Interviewer: The target is a ketosteroid isomerase-like protein from Actinomycetes: MGQARELMNRVTEAVVAGDLDVLREVYDKDVVVTTPDAGTLHGIEAFIGWNRSFVDSFSERDYHSERGLETGECAIDQGEFIGTHTGPMELPDGSSLPPTGKRIRMRSVDIATVSDGKIVRHDFYFDQADLAAQLGVAPTA

The starting nanobody, numbered sequentially along its chain, is: QLQLVESGGGLVQAGGSMRLSCAASRNFYNYMVGWHRQAPGKQRELVAKIWFTLIDYADSVKGRFTISRDNTKNTVYLQMNSLKVEDTAVYYCAAGGFFSPLNYWGQGTQVTVSS

Predicted complex (target, then binder):
Amino acid sequence: MGQARELMNRVTEAVVAGDLDVLREVYDKDVVVTTPDAGTLHGIEAFIGWNRSFVDSFSERDYHSERGLETGECAIDQGEFIGTHTGPMELPDGSSLPPTGKRIRMRSVDIATVSDGKIVRHDFYFDQADLAAQLGVAPTA
Amino acid sequence: QLQLVESGGGLVQAGGSMRLSCAASRNFYNYMVGWHRQAPGKQRELVAKIWFTLIDYADSVKGRFTISRDNTKNTVYLQMNSLKVEDTAVYYCAAGGFFSPLNYWGQGTQVTVSS
Repeated sequence: MGQARELMNRVTEAVVAGDLDVLREVYDKDVVVTTPDAGTLHGIEAFIGWNRSFVDSFSERDYHSERGLETGECAIDQGEFIGTHTGPMELPDGSSLPPTGKRIRMRSVDIATVSDGKIVRHDFYFDQADLAAQLGVAPTA
Repeated sequence: QLQLVESGGGLVQAGGSMRLSCAASRNFYNYMVGWHRQAPGKQRELVAKIWFTLIDYADSVKGRFTISRDNTKNTVYLQMNSLKVEDTAVYYCAAGGFFSPLNYWGQGTQVTVSS
């Protein structure tokens, strides 16, 4: 297991546990993160904020790995983030989606790039429409 | 980067109708899209929003304004009927993704309702 794989595993464990302060130890302060929902996030504090939204909204979190890969300084995770919607979810306009109690499985791929023992880039891919459907806000009104 | 461009604003007499358009530079069907307005001397307020099947309106415009979305044209509309002088404002289109605030804003279009 190379360094990129080790750092990626630490990140996944930290997010599942809700221990987001660990991210400051793993990521470069000026990390660049791409997301399908929030666009490009600049810096570790923006990334922690994005993860805090997930952690605050969902409990009983888990990650089910389908495939973990490593090539050079890159690690790739393919799997599902899992959680139960038990906390209020802040919507983009500042309003709140009350807890639905729904258990979601968010199929995702993410790619971390490591330099000098820190994650300097992280790219996330997941299907927002599928997530919305699982939460009952899309096509199943 | 998602870019939003509003059009359709202008001058209209009280009691009239107007339709605003918010065109996106790419597909944005998963985004929450809102129309906001800012009248002179007032805070910007949400007027209408659409997110998948979720549609909501400010009380002041219910029954008069209709938000709609045409995903084949990457466009969200605001149909404004029975316009009042109090509806005079700059109208902004804004969008945000699932775990994000409203990160994408248009430049705004002026709506002026004359008595």

Designer: All the structures and outcomes here are computed predictions, untested by experiment.

Interviewer: What does F98N/S100T do in the binder's CDR3?

Designer: Predicted affinity is far lower. Binder Phe98 starts against the target's Met89, Leu131, Ala132 and Leu135, and Ser100 against target Ala38. The variant cannot be placed reliably, so its contacts are unknown. Polar asparagine probably suits that hydrophobic patch poorly, but either mutation could be responsible.

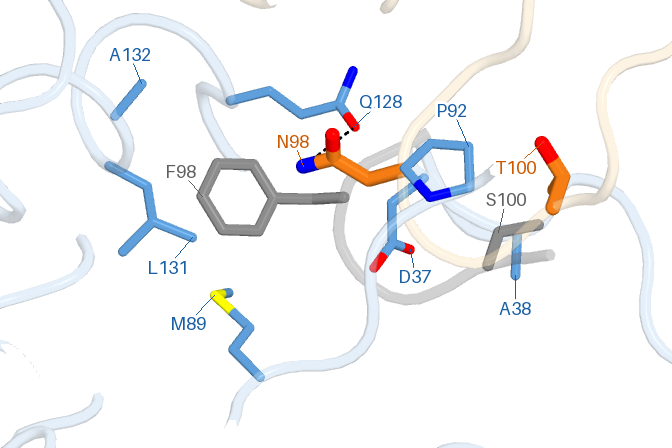
F98N/S100T near target Ala38, Met89 and Leu131, with old side chains gray, new ones orange and target residues blue. Dashes in these pictures mark polar contacts in a single prediction; the text follows the consensus of the predictions, so the two can differ.

Interviewer: And T53L/L102Y, in CDR2 and CDR3?

Designer: The modelled interaction is about unchanged, so the starting design remains the current lead. Binder position 53 trades a hydrogen bond to the target's Val137 backbone for packing against Ala138 and Pro139, perhaps an even exchange. Binder Tyr102 touches target Pro92 and Asp93 as leucine does.

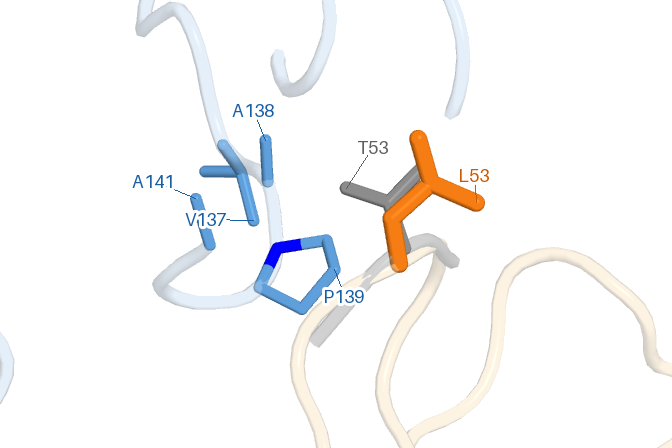
T53L beside target Val137, Ala138 and Pro139.

Interviewer: What about F99V in CDR3?

Designer: It underperforms in silico. Binder Phe99 sits among the target's Phe54, Phe58, Phe126 and Leu131. Valine is probably too short to reach across this largely aromatic site, though the variant's placement is too uncertain to confirm that.

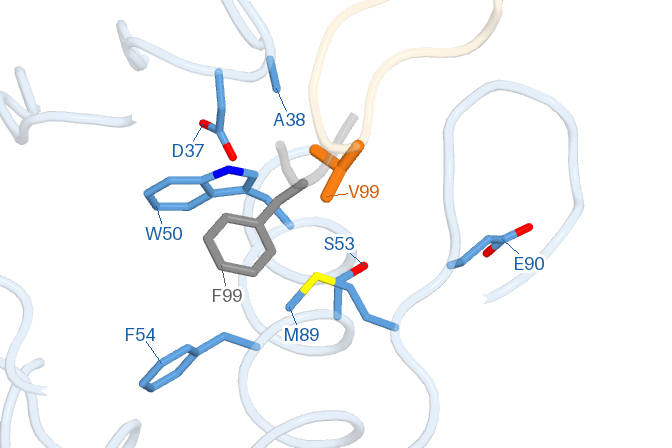
F99V with target Asp37, Trp50, Ser53 and Phe54.

Interviewer: How does L102T fare?

Designer: Predicted affinity stays about level, and the mutation is not kept. Threonine gives up leucine's contacts with target Pro92 and Asp93. New packing elsewhere, including binder framework Leu46 against target Asp93, may compensate.

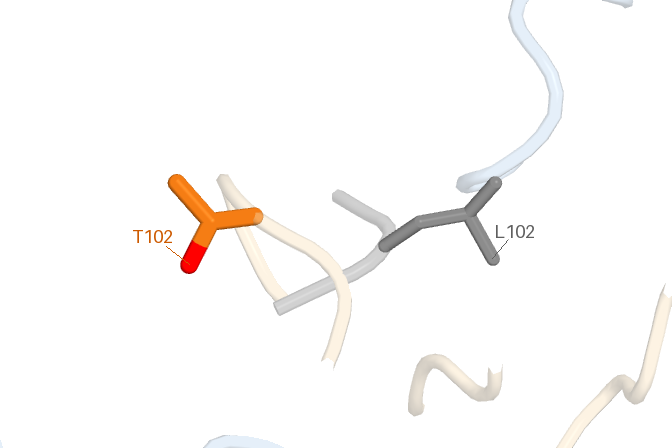
L102T, with the old binder laid onto the new pose.

Interviewer: And next door, N103M?

Designer: The modelled interaction gets weaker. Binder Asn103 only grazes target Ala38, whereas methionine lies against target Pro92 and Asp93. Meanwhile binder Trp51 loses target Leu91, so the new packing may come at the expense of a more useful contact.

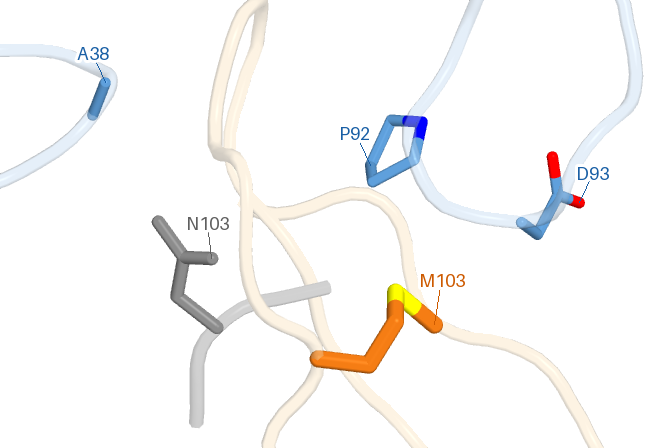
N103M with target Ala38, Pro92 and Asp93.

Interviewer: What happens with L102F?

Designer: This variant outperforms the start in silico and becomes the current lead. The ring still rests on target Pro92 and Asp93, though the backbone hydrogen bond to Pro92 goes. Binder Leu46 gains target Asp93, and binder Phe99 exchanges target Asp37 and Phe126 for Met89. Aromatic rings often stack well on proline, but tyrosine brings no gain alongside T53L, so that explanation is tentative.

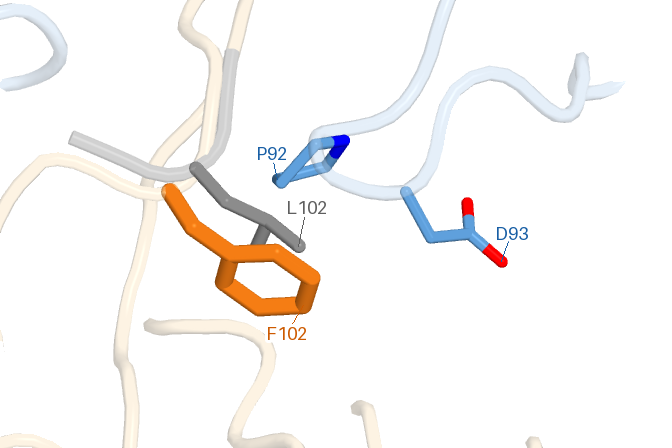
L102F beside target Pro92 and Asp93.

Interviewer: On that background, what does F98S do?

Designer: Predicted affinity is lower. Serine hydrogen-bonds to target Gln128 but loses the ring's packing on Met89, Leu131, Ala132 and Leu135. This target patch appears to need a substantial nonpolar side chain.

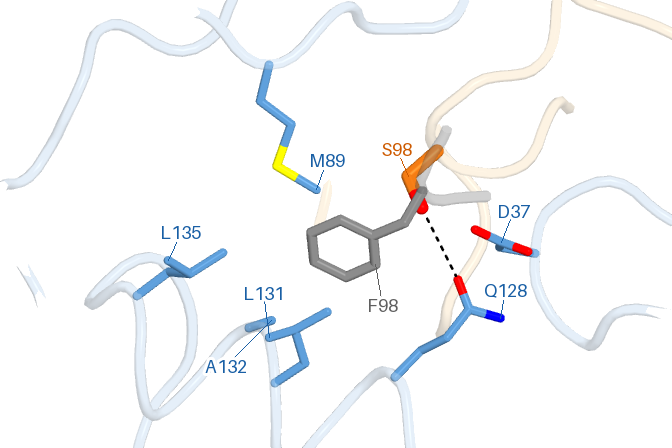
F98S with target Met89, Gln128, Leu131 and Leu135.

Interviewer: How about K49Y/F52I in CDR2?

Designer: It underperforms the current lead by a wide margin in silico, and no dependable binding geometry emerges. It removes binder Lys49's salt bridge to target Asp93 and the Phe52 ring that covers target Ala132, Val137 and Ala138. Either loss could matter.

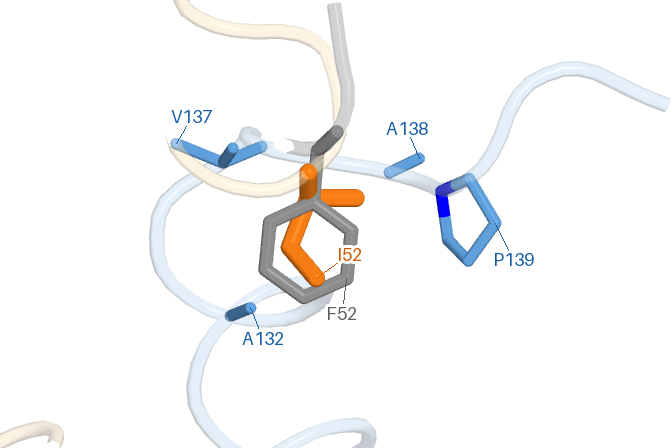
F52I near target Ala132, Val137 and Ala138.

Interviewer: And Y104W, at the end of CDR3?

Designer: The modelled interaction gets stronger, so Y104W joins L102F in the current lead. Tyrosine only brushes target Gly39, while tryptophan lies across target Asp37, Ala38 and Gly39. The small side chains on that loop probably let the broader ring settle close to the backbone.

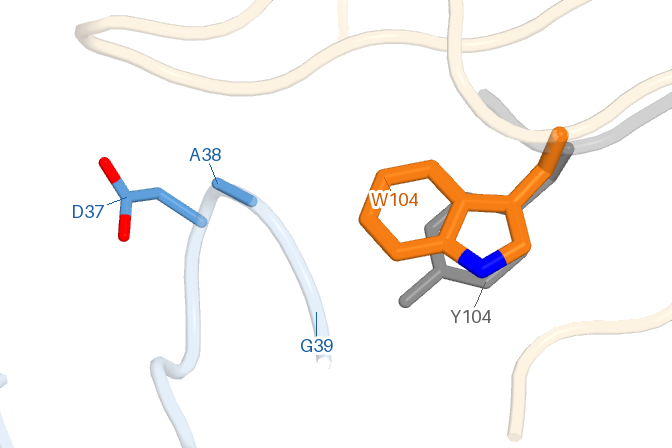
Y104W with target Asp37, Ala38 and Gly39.

Interviewer: What comes of F98M/P101K?

Designer: Predicted affinity is higher, and both mutations enter the current lead. Binder Pro101 scarcely reaches target Pro92, but lysine forms a salt bridge with target Glu90. Binder Met98, unlike serine, preserves packing on target Met89, Leu131 and Ala132. Hydrogen bonds also appear from binder Thr53 to target Val137 and from binder Phe99 to target Asp37. The charge pair plausibly helps, but this variant cannot separate the two mutations.

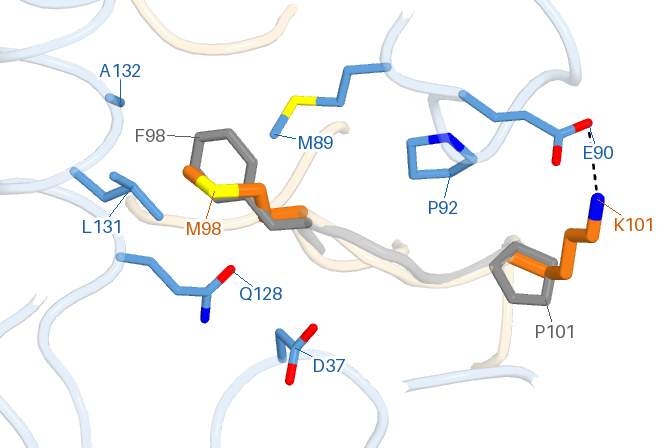
F98M/P101K with target Met89, Glu90, Leu131 and Ala132.

Interviewer: What does G96A do in CDR3?

Designer: The modelled interaction gets much weaker. Glycine makes only glancing contact with target Asp37 and Pro92. Alanine presses on Pro92, and binder Met32 loses target Asp93. Those changes hardly explain so large a drop; the loop may need glycine's small size or backbone freedom.

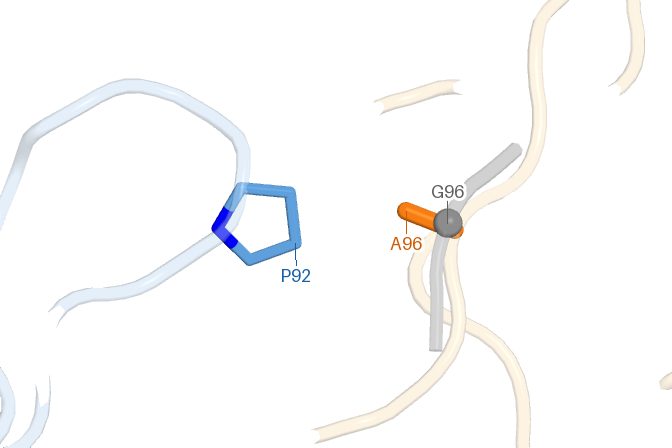
G96A beside target Pro92.

Interviewer: And M32V in CDR1?

Designer: That variant underperforms in silico. Methionine spans target Leu91, Pro92 and Asp93, while valine reaches only Pro92, suggesting that length matters here. Binder Met98 also loses its backbone hydrogen bond to target Gln128.

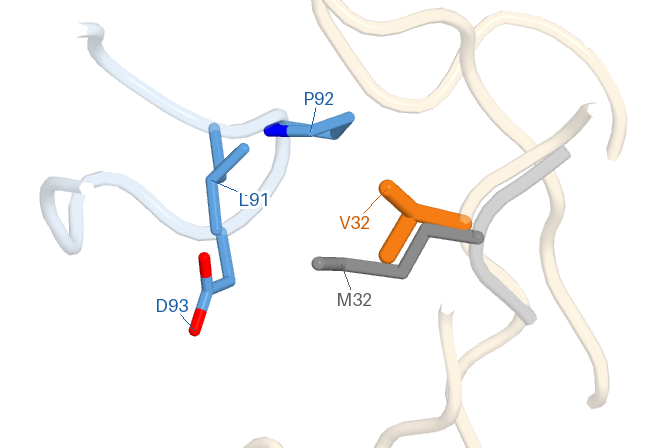
M32V with target Leu91, Pro92 and Asp93.

Interviewer: How does K49G/G97Y fare?

Designer: Predicted affinity is much lower. Without binder Lys49, the salt bridge to target Asp93 and the hydrogen bond to target Ser95 vanish. Binder Tyr97 touches target Pro36, Asp37 and Gln128 but lacks glycine's backbone hydrogen bond to Asp37. The added packing apparently cannot replace those polar links, though each mutation's share is unknown.

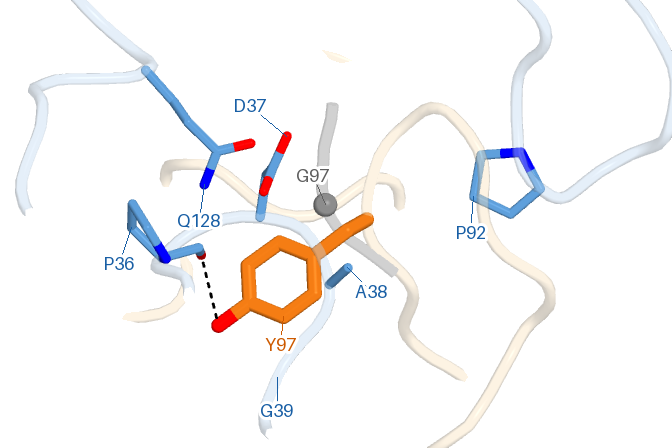
G97Y near target Pro36, Asp37 and Gln128.

Interviewer: What about K101G?

Designer: It weakens the modelled interaction. The salt bridge to target Glu90 disappears, leaving glycine just skimming target Pro92. This supports a contribution from the lysine itself, although glycine may also loosen the loop.

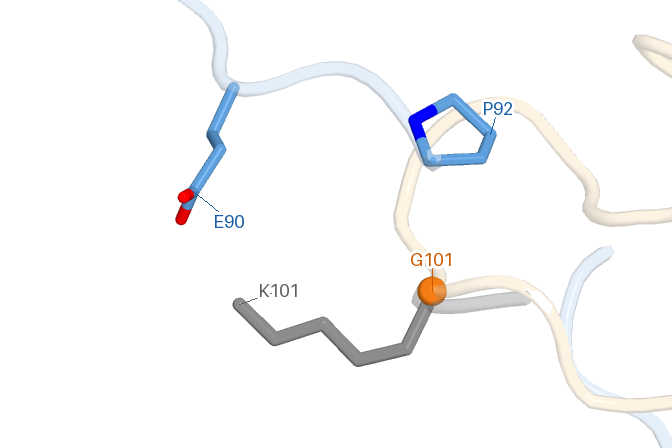
K101G with target Glu90 and Pro92.

Interviewer: And W51L in CDR2?

Designer: In silico, it underperforms heavily. Tryptophan bridges target Leu91 and Val137, whereas leucine touches only Leu91. Binder Thr53 also loses its hydrogen bonds to target Val137, so the large ring may hold CDR2 against that stretch.

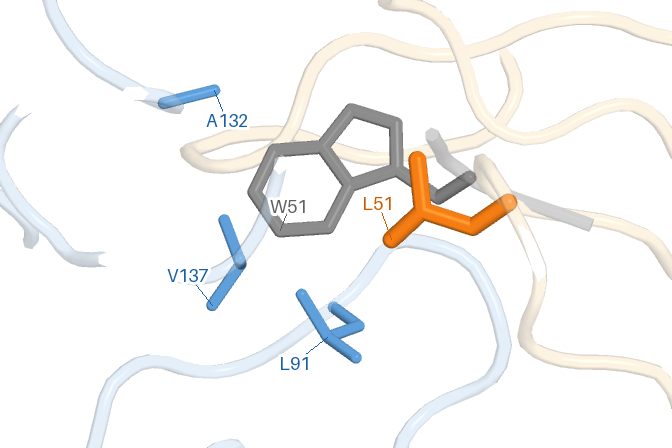
W51L with target Leu91, Ala132 and Val137.

Interviewer: What happens with N30E/F102N, in CDR1 and CDR3?

Designer: Predicted affinity is about the same, and the current lead stays. Binder Glu30 rests on target Gln128 as asparagine does. Binder Asn102 loses target Asp93 but keeps Pro92 and regains the backbone hydrogen bond to it. Both positions seem tolerant, unless opposing effects cancel.

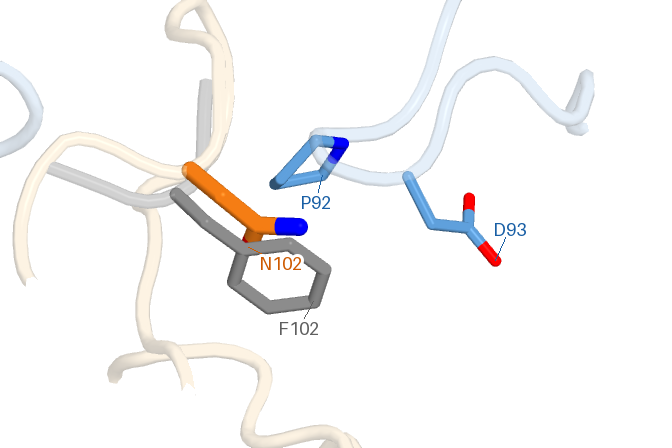
F102N beside target Pro92 and Asp93.

Interviewer: And S100H in CDR3?

Designer: The modelled interaction becomes far weaker. Histidine touches target Ala38 just as serine does, but binder Thr53, Met98 and Phe99 lose backbone hydrogen bonds to target Val137, Gln128 and Asp37, respectively. The bulkier side chain probably shifts the loop and the binder's seating.

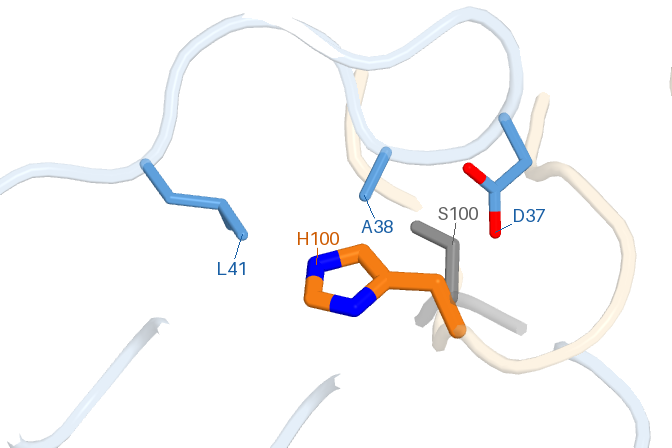
S100H with target Asp37, Ala38 and Leu41.

Interviewer: Which design comes out best overall?

Designer: The one carrying F98M/P101K/L102F/Y104W, with a confidently modelled interface and far higher predicted affinity than the start. Its sequence is: QLQLVESGGGLVQAGGSMRLSCAASRNFYNYMVGWHRQAPGKQRELVAKIWFTLIDYADSVKGRFTISRDNTKNTVYLQMNSLKVEDTAVYYCAAGGMFSKFNWWGQGTQVTVSS

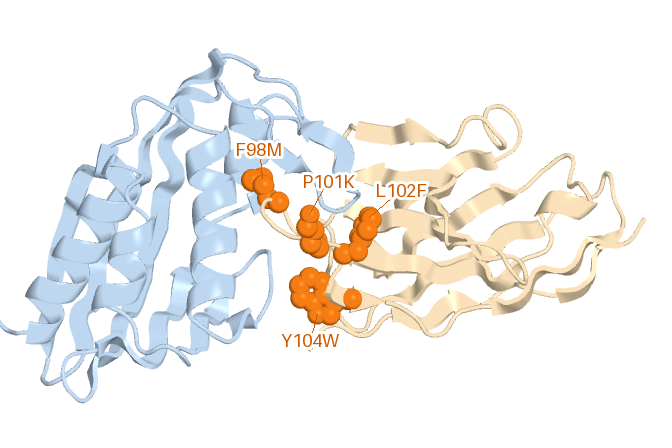
The whole final complex, with the target pale blue, the binder pale orange and the side chains of F98M/P101K/L102F/Y104W as orange spheres.

Interviewer: So what does this target want from a binder?

Designer: The predictions favor a hydrophobic center. That means methionine or phenylalanine at binder position 98 for target Met89, Leu131 and Ala132, and binder Phe99 for target Phe54 and Phe58. Around it they favor side chains with reach: binder Trp51 between target Leu91 and Val137, binder Met32 along target Leu91 to Asp93, and binder Trp104 over target Ala38 and Gly39. Lysines at binder positions 49 and 101 complement the target's acidic Asp93 and Glu90. Binder position 102 is more permissive, though phenylalanine is preferred to leucine.

They also favor keeping binder Gly96 and Ser100 small, and possibly retaining Gly97 and Phe52, which change only in paired mutations. They disfavor shortening the hydrophobic anchors, putting a small polar residue at 98, removing the salt bridges, or adding bulk where CDR3 lies close to the target's Asp37 loop.